# Fitting a minibinder to the surface of Q56419

The target is the protein with UniProt accession Q56419, or possibly one domain of it.

Target sequence: MEGRTLEEVQEEVFKRHGVLVPKKELEDLAKALEEAGLLLTEKVEARLKEEEEKLKRERPMRLAGLSYPEGEREARAFLEAFRASYPGEGEEARVLLMPHLEPSRVPEVYGAALAALEKTPPPERIYLVGVAHRPLKEKAAALPVPFQTPFGPALPDLPALQALDALLPFELFNTPLAFREEHSLELPLFFLKGRFPEARVLPLLVARRSPELGEALKVVLRDFPGLLVLAVDLSHVGPRFGDTPLTRTLAEEARRRDLGFLERLAEGEPEAALAFLGANPTRIDGVEVVASLLPLLRERKGKVLAHRLDLEAPTLSAVGAGTLVL

The starting design is a helical minibinder of 108 residues: GDLIERLEELAEEVIRYLKEHGEEELAREIEEQIKDIIEALKSGDTESAIEILTELAETIARVLHRLGAPEELVQWVAILIYDVARALGMSPEQIYEIAKRFARAIER

The two are predicted to dock like this:
């Protein structure tokens, strides 16, 4: 329905709200929508076109009051609380890997990202690369509009985005509706905009591996220097993701897999990091982003600042999150 | 929307802003350059049109920066210039160069 599986809808609801909607309720809704038939299809199409036109001008906050505070003062206090949840010091980042998982579930992992940003000179622009949770018409996409935040609009770097689009063999500005509810950009952006209020943003999504994107970004970053942020989660294990119930052994394996991946990235060996994951049947959000950006990750050494495997006891599932500076 | 229409939109937006801020002579110069692009296209001289657009993009960016133009206008102008460059059939390298020059001028 609407190009998404029921499991994808269930996962998105959980990621946004921390609530697991029973599969039967989703199935009943899908059947009711199908029975409502052709007339509602025309209304839905008209509404989607209206939403698409709005997204060509701005991307509004979708998670304010849900994942982070709506007001600027409360939002600043929220940032400081997250920084405090990580007692360590950061390191300067030219590349930052950070999660897009619900912030309250992994507060010290986001706190580690803030610690890295404290050591990082304010960039002129941020290349924010998230994971498309809705289909894209191409391997990757951008939305070249202001993204609203409690700290004011995050303005797009239009010249850098246009330079990037020019180098790609496909139209970069291709799927506005995929950005409408994309938390993999919105959640990290809250933290980034709060720390770098003057930085412009290149909001990018990867759906499938695009070596072309990595090669083009290498060129663009040379002329349009900035901070590269990979906004990705790690292991997804358990029944919520179509796997067997999580056990202590599977959790230990997922944790080891996540850390082995991050450590190989930290050694400047992204191909080795991907090969290390190659025998894993479990979904990892970061794979397509890392595989697309190899030219930007090779030989860049750094440090793993934090990791958590977020355990979901009610669903016998888990999601890994990490913070890596390069 | 064809190339001529996008060029006319670019002219309209920039010239209106310049006249509102007392830059009528510069507005006339930019209008003339846009007419030169259109004339070059009508004569099949795409190379001249590309050269004029490239210089015009940087000039417009410098002027908008000097006048403190609202970010919304700067972004709209960047879109129009990009659309024109693509419609002219400029190479990826040429379009990249326009974007780079525009960015440098708007920063300075």
């Amino acid at each position: 329905m609407e190009g998404r599986t029921l499991e994808e809808v269930q996962e998105e609801v959980f990621k946004r709200h921390g609530v697991l909607v029973p599969k039967k309720e989703l199935e009943d809704l899908a059947k009711a929508l199908e029975e409502a038939g052709l007339l509602l299809t025309e209304k839905v199409e008209a509404r989607l076109k209206e939403e698409e036109e709005k997204l060509k001008r701005e991307r509004p906050m979708r998670l304010a009051g849900l994942s982070y505070p709506e007001g600027e003062r409360e939002a600043r206090a929220f940032l400081e609380a997250f920084r405090a949840s990580y007692p360590g010091e950061g390191e300067e980042a030219r590349v930052l890997l950070m999660p897009h998982l619900e912030p309250s579930r992994v507060p010290e992992v986001y706190g580690a990202a803030l610690a890295a940003l404290e050591k990082t000179p304010p960039p002129e622009r941020i290349y924010l690369v998230g994971v498309a949770h809705r289909p894209l018409k191409e391997k990757a996409a951008a939305l070249p509009v202001p993204f609203q935040t409690p700290f004011g609009p995050a303005l797009p770097d239009l010249p850098a985005l246009q330079a990037l689009d020019a180098l790609l063999p496909f139209e970069l500005f291709n799927t506005p509706l995929a950005f409408r509810e994309e938390h993999s950009l919105e959640l990290p952006l809250f933290f980034l905009k709060g720390r770098f209020p003057e930085a412009r943003v290149l909001p990018l999504l990867v759906a499938r591996r695009s070596p072309e994107l990595g090669e083009a970004l290498k060129v663009v970053l040379r002329d349009f220097p900035g901070l590269l942020v990979l906004a990705v989660d790690l292991s997804h294990v358990g029944p919520r993701f179509g796997d067997t119930p999580l056990t202590r052994t599977l959790a230990e394996e997922a944790r080891r897999r996540d850390l082995g991946f991050l450590e190989r990235l930290a050694e400047g060996e992204p191909e080795a990091a991907l090969a290390f994951l190659g025998a894993n049947p479990t979904r990892i959000d970061g794979v397509e982003v890392v595989a697309s950006l190899l030219p930007l990750l090779r030989e860049r050494k750094g440090k793993v600042l934090a990791h958590r495997l977020d355990l979901e006891a009610p669903t016998l599932s888990a999601v890994g999150a990490g913070t890596l500076v390069l | 929307g064809d190339l001529i229409e996008r060029l006319e939109e670019l002219a309209e937006e920039v010239i209106r802003y310049l006249k509102e801020h007392g830059e009528e002579e510069l507005a006339r110069e930019i209008e003339e350059q846009i007419k030169d692009i259109i004339e070059a296209l009508k004569s099949g001289d795409t190379e001249s049109a590309i050269e004029i657009l490239t210089e015009l993009a940087e000039t417009i960016a410098r002027v908008l920066h000097r006048l403190g133009a609202p970010e919304e206008l700067v972004q709209w102008v960047a879109i129009l210039i990009y659309d024109v460059a693509r419609a002219l059939g400029m190479s990826p390298e040429q379009i990249y160069e326009i974007a780079k020059r525009f960015a440098r001028a708007i920063e300075r």

The site centres on two helical stretches of the target, L158 to L167 and V219 to D223, with neighbouring loops and strands. It mixes nonpolar side chains with charged ones such as R125, D165, E171 and R200.

The binder meets it with helices 4 and 5. On helix 4, Q75 and A78 lie against target L158, Y82 hydrogen-bonds to target D165, and R86 pairs with target E171. On helix 5, Y96 nestles among target A163, L167, V219, V220 and D223, while A103 touches target P159 and F224.

Nothing here is measured: all structures and effects on binding are a model's predictions. Each round is compared with the baseline, the best design so far.

## Helices 4 and 5, in and around the contact face

Round 1. What happens when the binder takes W76K in helix 4 and E97Y in helix 5?

Result: Predicted binding is greatly improved, and both substitutions enter the baseline. Neither position makes lasting contact with the target before or after, so the contacts do not explain the gain, and this round cannot divide the credit.

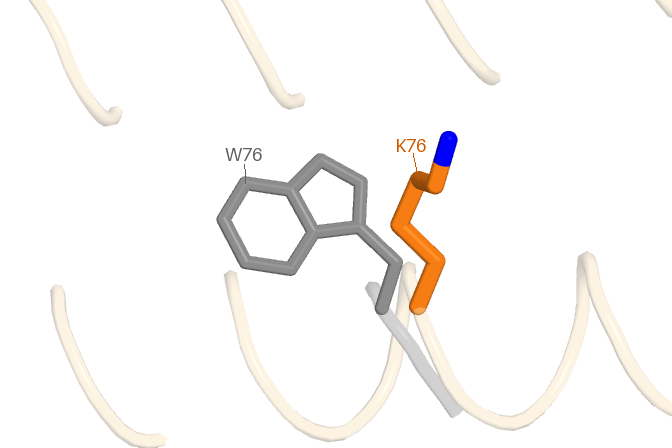
W76K, with no target residue near enough to draw; close-ups show the old side chain in gray, the new one in orange and target residues in blue. Throughout, dashed lines are the polar contacts of just the one model drawn; some don't hold up in repeat predictions, and the text doesn't count them.

Round 2. How does the binder fare with E72W in helix 4 and Y97E, which restores the original glutamate?

Result: Predicted binding is slightly improved, and both are carried forward. Again, neither position engages the target. Because the earlier gain survives without Y97, W76K seems its likelier source.

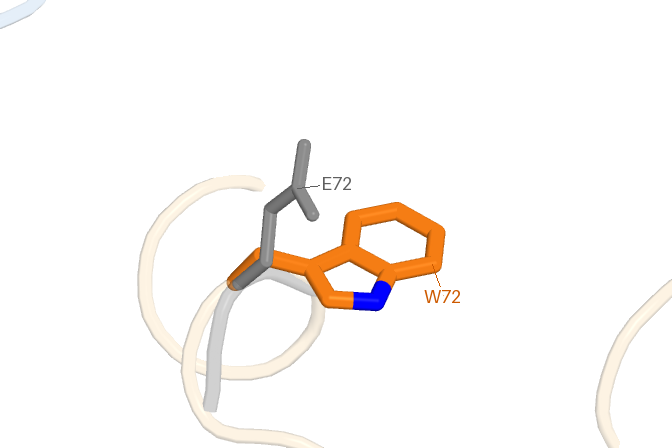
E72W, with no target residue close enough to show.

Round 3. What follows from W72D and Q75F in helix 4, together with E93R in helix 5?

Result: Predicted binding is greatly reduced, so the baseline stands. Of the replaced residues, only Q75 touches the target, at P156 and L158. The variant cannot be placed reliably, which leaves its new contacts unknown. A rigid phenyl ring may fit poorly where the flexible glutamine sits, but the other substitutions could also contribute.

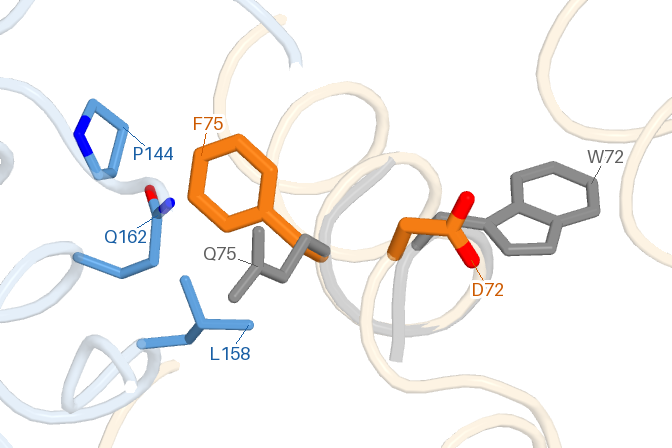
Q75F and W72D with target P144, L158 and Q162, the old binder overlaid on the new pose.

Round 4. Suppose helix 4 receives W72E, I79W and Y82M. What is the effect?

Result: There is a large reduction in predicted binding, and none is kept. Binder position 72 stays out of contact. W79 retains isoleucine's contact with target L158 and also reaches P144, Q162 and F173. M82 still touches target Q162 but, lacking tyrosine's hydroxyl, loses the hydrogen bond to D165.

The backbone hydrogen bond from binder A78 to target Q162 also goes, as does the salt bridge from binder R86 to target E171. Losing this polar network plausibly outweighs the added nonpolar contact.

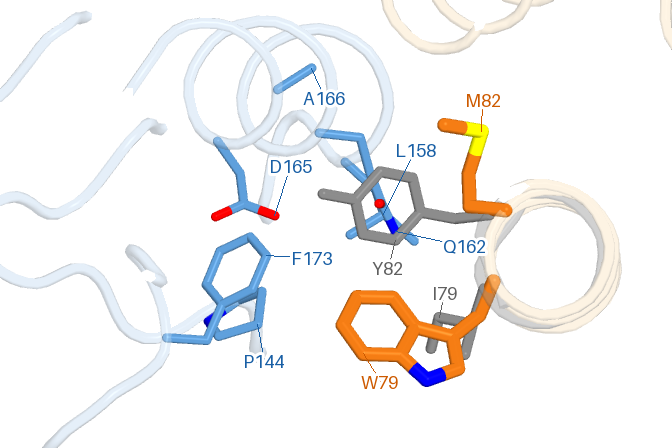
I79W and Y82M among target P144, L158, Q162, D165, A166 and F173.

Round 5. What does the binder's W72D do alone?

Result: Predicted binding is essentially unchanged, and the baseline keeps W72. Neither side chain holds a target contact, although target R200 swaps its salt-bridge partner from binder E107 to E71. This suggests that the loss in round 3 involves Q75F, E93R or both.

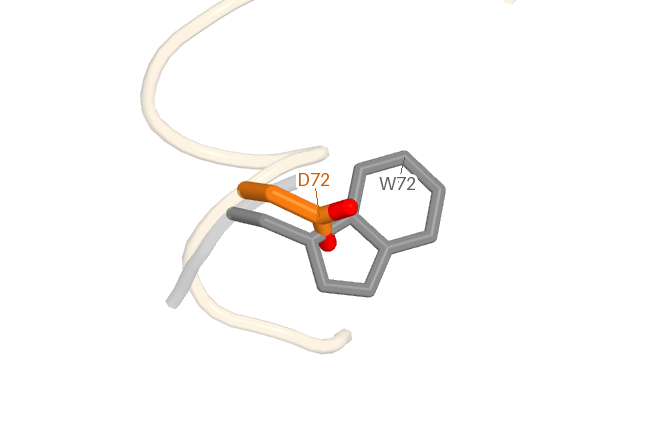
W72D, with no target residue within drawing range.

## The nonpolar surfaces around target L158 and P159

Round 6. How does the binder respond to W72E plus A103M in helix 5?

Result: The pair leaves predicted binding about unchanged and is not adopted. E72 is clear of the target, and M103 touches the same target residues as alanine, P159 and F224. Binder Y96 adds contact with target V220 and F224, but the longer side chain at 103 finds no new partner.

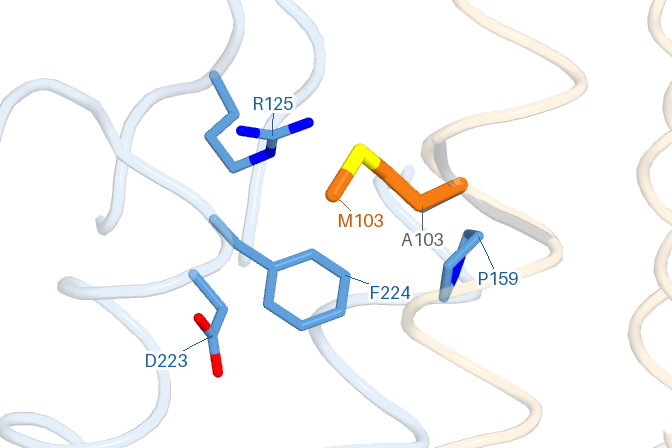
A103M beside target R125, P159, D223 and F224.

Round 7. What comes of combining W72E, A78G and I79W in helix 4?

Result: Predicted binding is roughly unchanged, so the baseline stays. E72 makes no contact, while W79 spreads across target P144, L158 and F173. G78 keeps the backbone hydrogen bond to target Q162 but has no methyl group to rest on L158. Elsewhere, binder E71 gains a salt bridge to target R200, and binder E107 loses its bridge to target R125.

Gains and losses may cancel. Since W72E and I79W are tolerated here, Y82M becomes the main suspect in round 4.

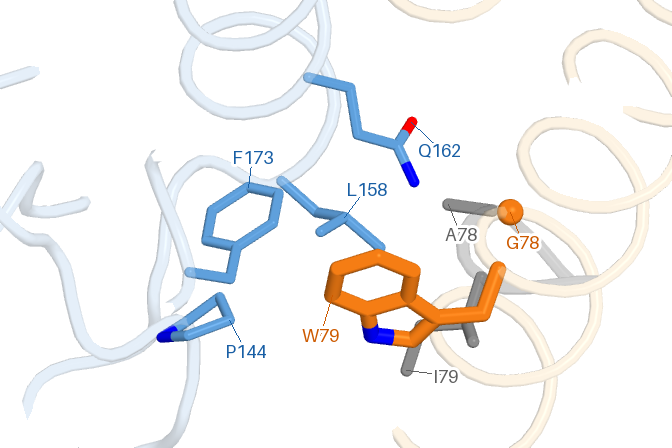
I79W and A78G near target P144, L158, Q162 and F173.

Round 8. What if the binder pairs W72E with A103G?

Result: Predicted binding is improved, and both substitutions join the baseline. Position 72 remains out of contact, and G103 only grazes target P159 and F224. Meanwhile, target Q162 gains a backbone hydrogen bond from binder Y82 and a contact with binder A99.

Glycine usually costs helix stability, but removing a methyl group here may let the neighbouring residues settle against the target. This variant differs from round 6 only at 103, so glycine is favored over methionine. Its advantage over alanine is not isolated.

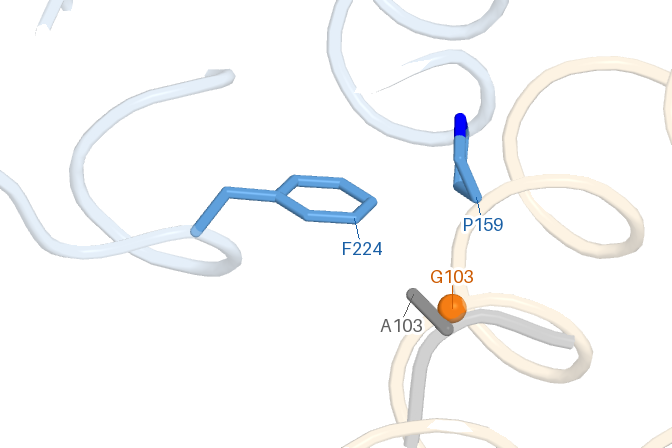
A103G opposite target P159 and F224.

Round 9. Where do D83E in helix 4 and G103A in helix 5 leave the design?

Result: With predicted binding about unchanged, neither is retained. Position 83 has no persistent target contact in either form. A103 regains target P159 and F224, and the Q162 contacts gained in round 8 disappear, along with the salt bridge from binder K100 to target D223.

A new hydrogen bond from binder Q75 to the target's P156 backbone, and contact between binder Y82 and target F173, may compensate. Alanine at 103 is therefore tolerable in some combinations.

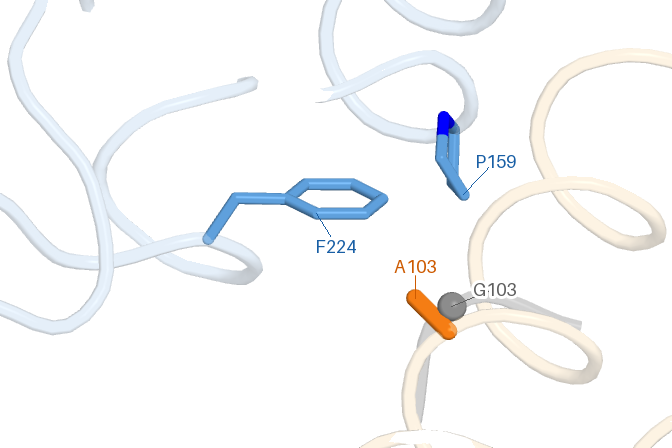
G103A facing target P159 and F224.

## Binder positions 79 and 103 and their neighbours

Round 10. What is the outcome of I79W in helix 4 with G103A and I106F in helix 5?

Result: Predicted binding is effectively unchanged, and the baseline holds. W79 extends beyond target L158 to P144 and F173, and A103 meets target P159 and F224. Neither residue at 106 engages the target. Binder A99 loses target Q162 and binder E107 loses its salt bridge to target R125, which may offset the tryptophan's wider reach.

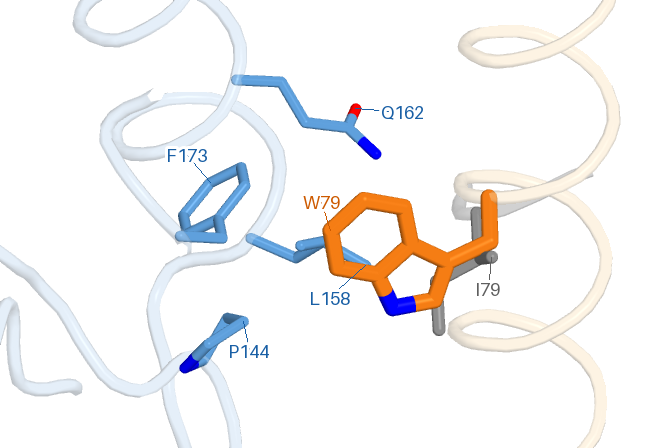
I79W with target P144, L158, Q162 and F173.

Round 11. And if the binder's I79W and G103A come with K76Y instead?

Result: Predicted binding is slightly reduced, and the set is dropped. W79 and A103 contact the target as in round 10, while position 76 stays out of contact. Among the losses is the salt bridge from binder K100 to target D223. An aromatic residue at 76 may be unfavorable, which would fit round 1, but neither round isolates it.

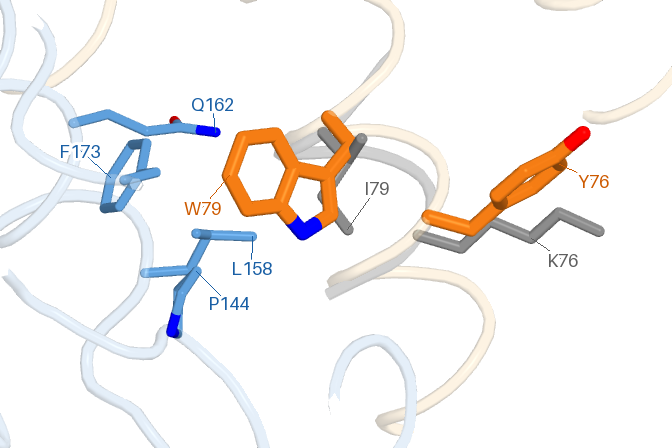
I79W and K76Y, shown with target P144, L158, Q162 and F173.

Round 12. What does the binder's I79W do by itself?

Result: Predicted binding is improved, and W79 enters the baseline. Isoleucine reaches only target L158, whereas the broad indole ring also meets P144 and F173, whose rings offer suitable nonpolar surfaces. Binder Y96 gains target V220, and binder Q75 loses target P156.

Fuller coverage of this patch is the likely benefit. In rounds 4, 7, 10 and 11, the other sequence differences probably mask or prevent it; all those variants have alanine at 103.

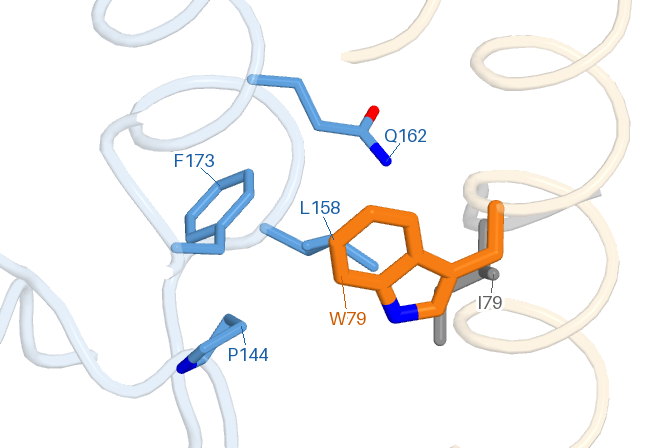
I79W alongside target P144, L158, Q162 and F173.

Round 13. How do I98M and G103A, both in helix 5, affect the design?

Result: They reduce predicted binding and are discarded. Position 98 has no lasting target contact before or after. A103 again rests on target P159 and F224, while binder Y82 loses its hydrogen bond to the target's A166 backbone. Binder A99 also parts from target Q162, and binder R104 from target D223. The added methyl group may shift the fit, though M98 could share responsibility.

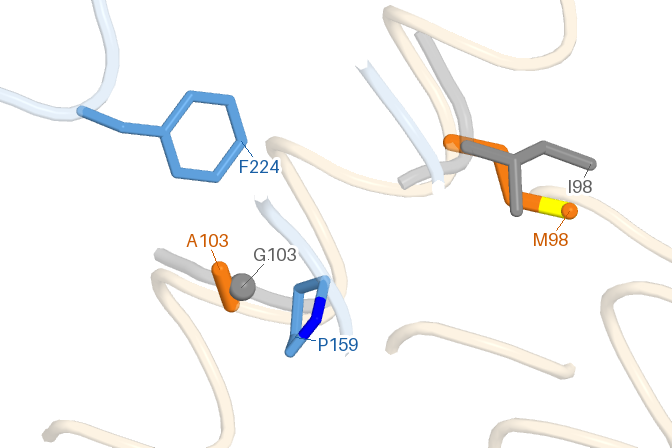
G103A and I98M with target P159 and F224.

Round 14. What happens with D83Y in helix 4 and G103A in helix 5?

Result: Predicted binding is reduced, leaving the baseline in place. Position 83 stays clear of the target, and A103 touches target P159 and F224. Some contacts appear, including binder A99 with target P159. However, binder Y82 loses its hydrogen bonds to the target backbone at Q162 and A166, and binder E71 loses its salt bridge to target R200. The added packing seems not to repay those losses, though neither substitution can be singled out.

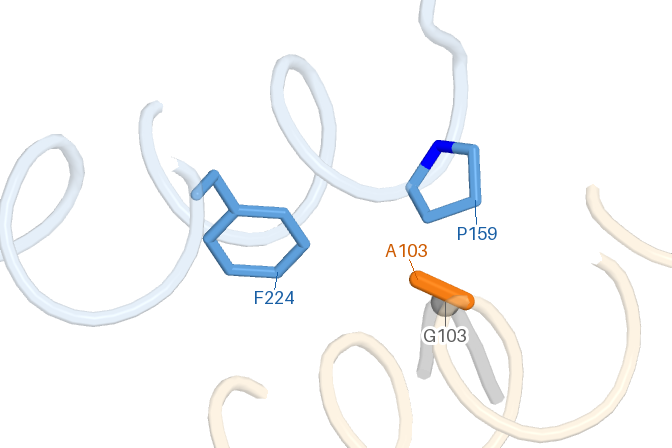
G103A next to target P159 and F224.

## The whole interface

The best design comes from round 12 and differs from the start by W76K, I79W and A103G. Its predicted binding is greatly improved over the start, and its interface is modelled with confidence.

Final sequence: GDLIERLEELAEEVIRYLKEHGEEELAREIEEQIKDIIEALKSGDTESAIEILTELAETIARVLHRLGAPEELVQKVAWLIYDVARALGMSPEQIYEIAKRFGRAIER

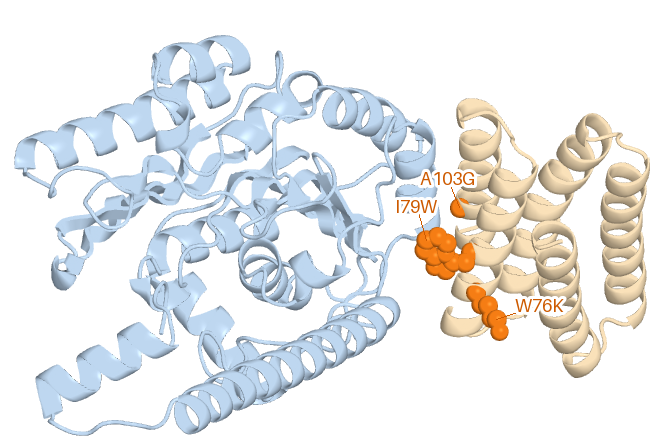
The final complex, with the target in pale blue, the binder in pale orange and side chains that differ from the start as orange spheres.

On binder helix 4, the predictions favor a large aromatic at 79 to cover target P144, L158 and F173, and tyrosine at 82 to hydrogen-bond with target D165 and the nearby backbone. On helix 5, the favored design keeps Y96, which combines nonpolar packing with hydrogen bonds to target D223 and the V219 backbone.

Complementary charges surround these residues: binder E71 pairs with target R200, R86 with target E171, K100 and R104 with target D223, and E107 with target R125. These binder positions and Y96 are never varied, so their value is inferred from contacts alone.

The predictions also lean toward glycine at binder position 103, especially alongside W79, and toward lysine over an aromatic at 76, although neither is tested as a single substitution. They argue against combinations that put phenylalanine at 75 or give up the hydrogen bonds of Y82.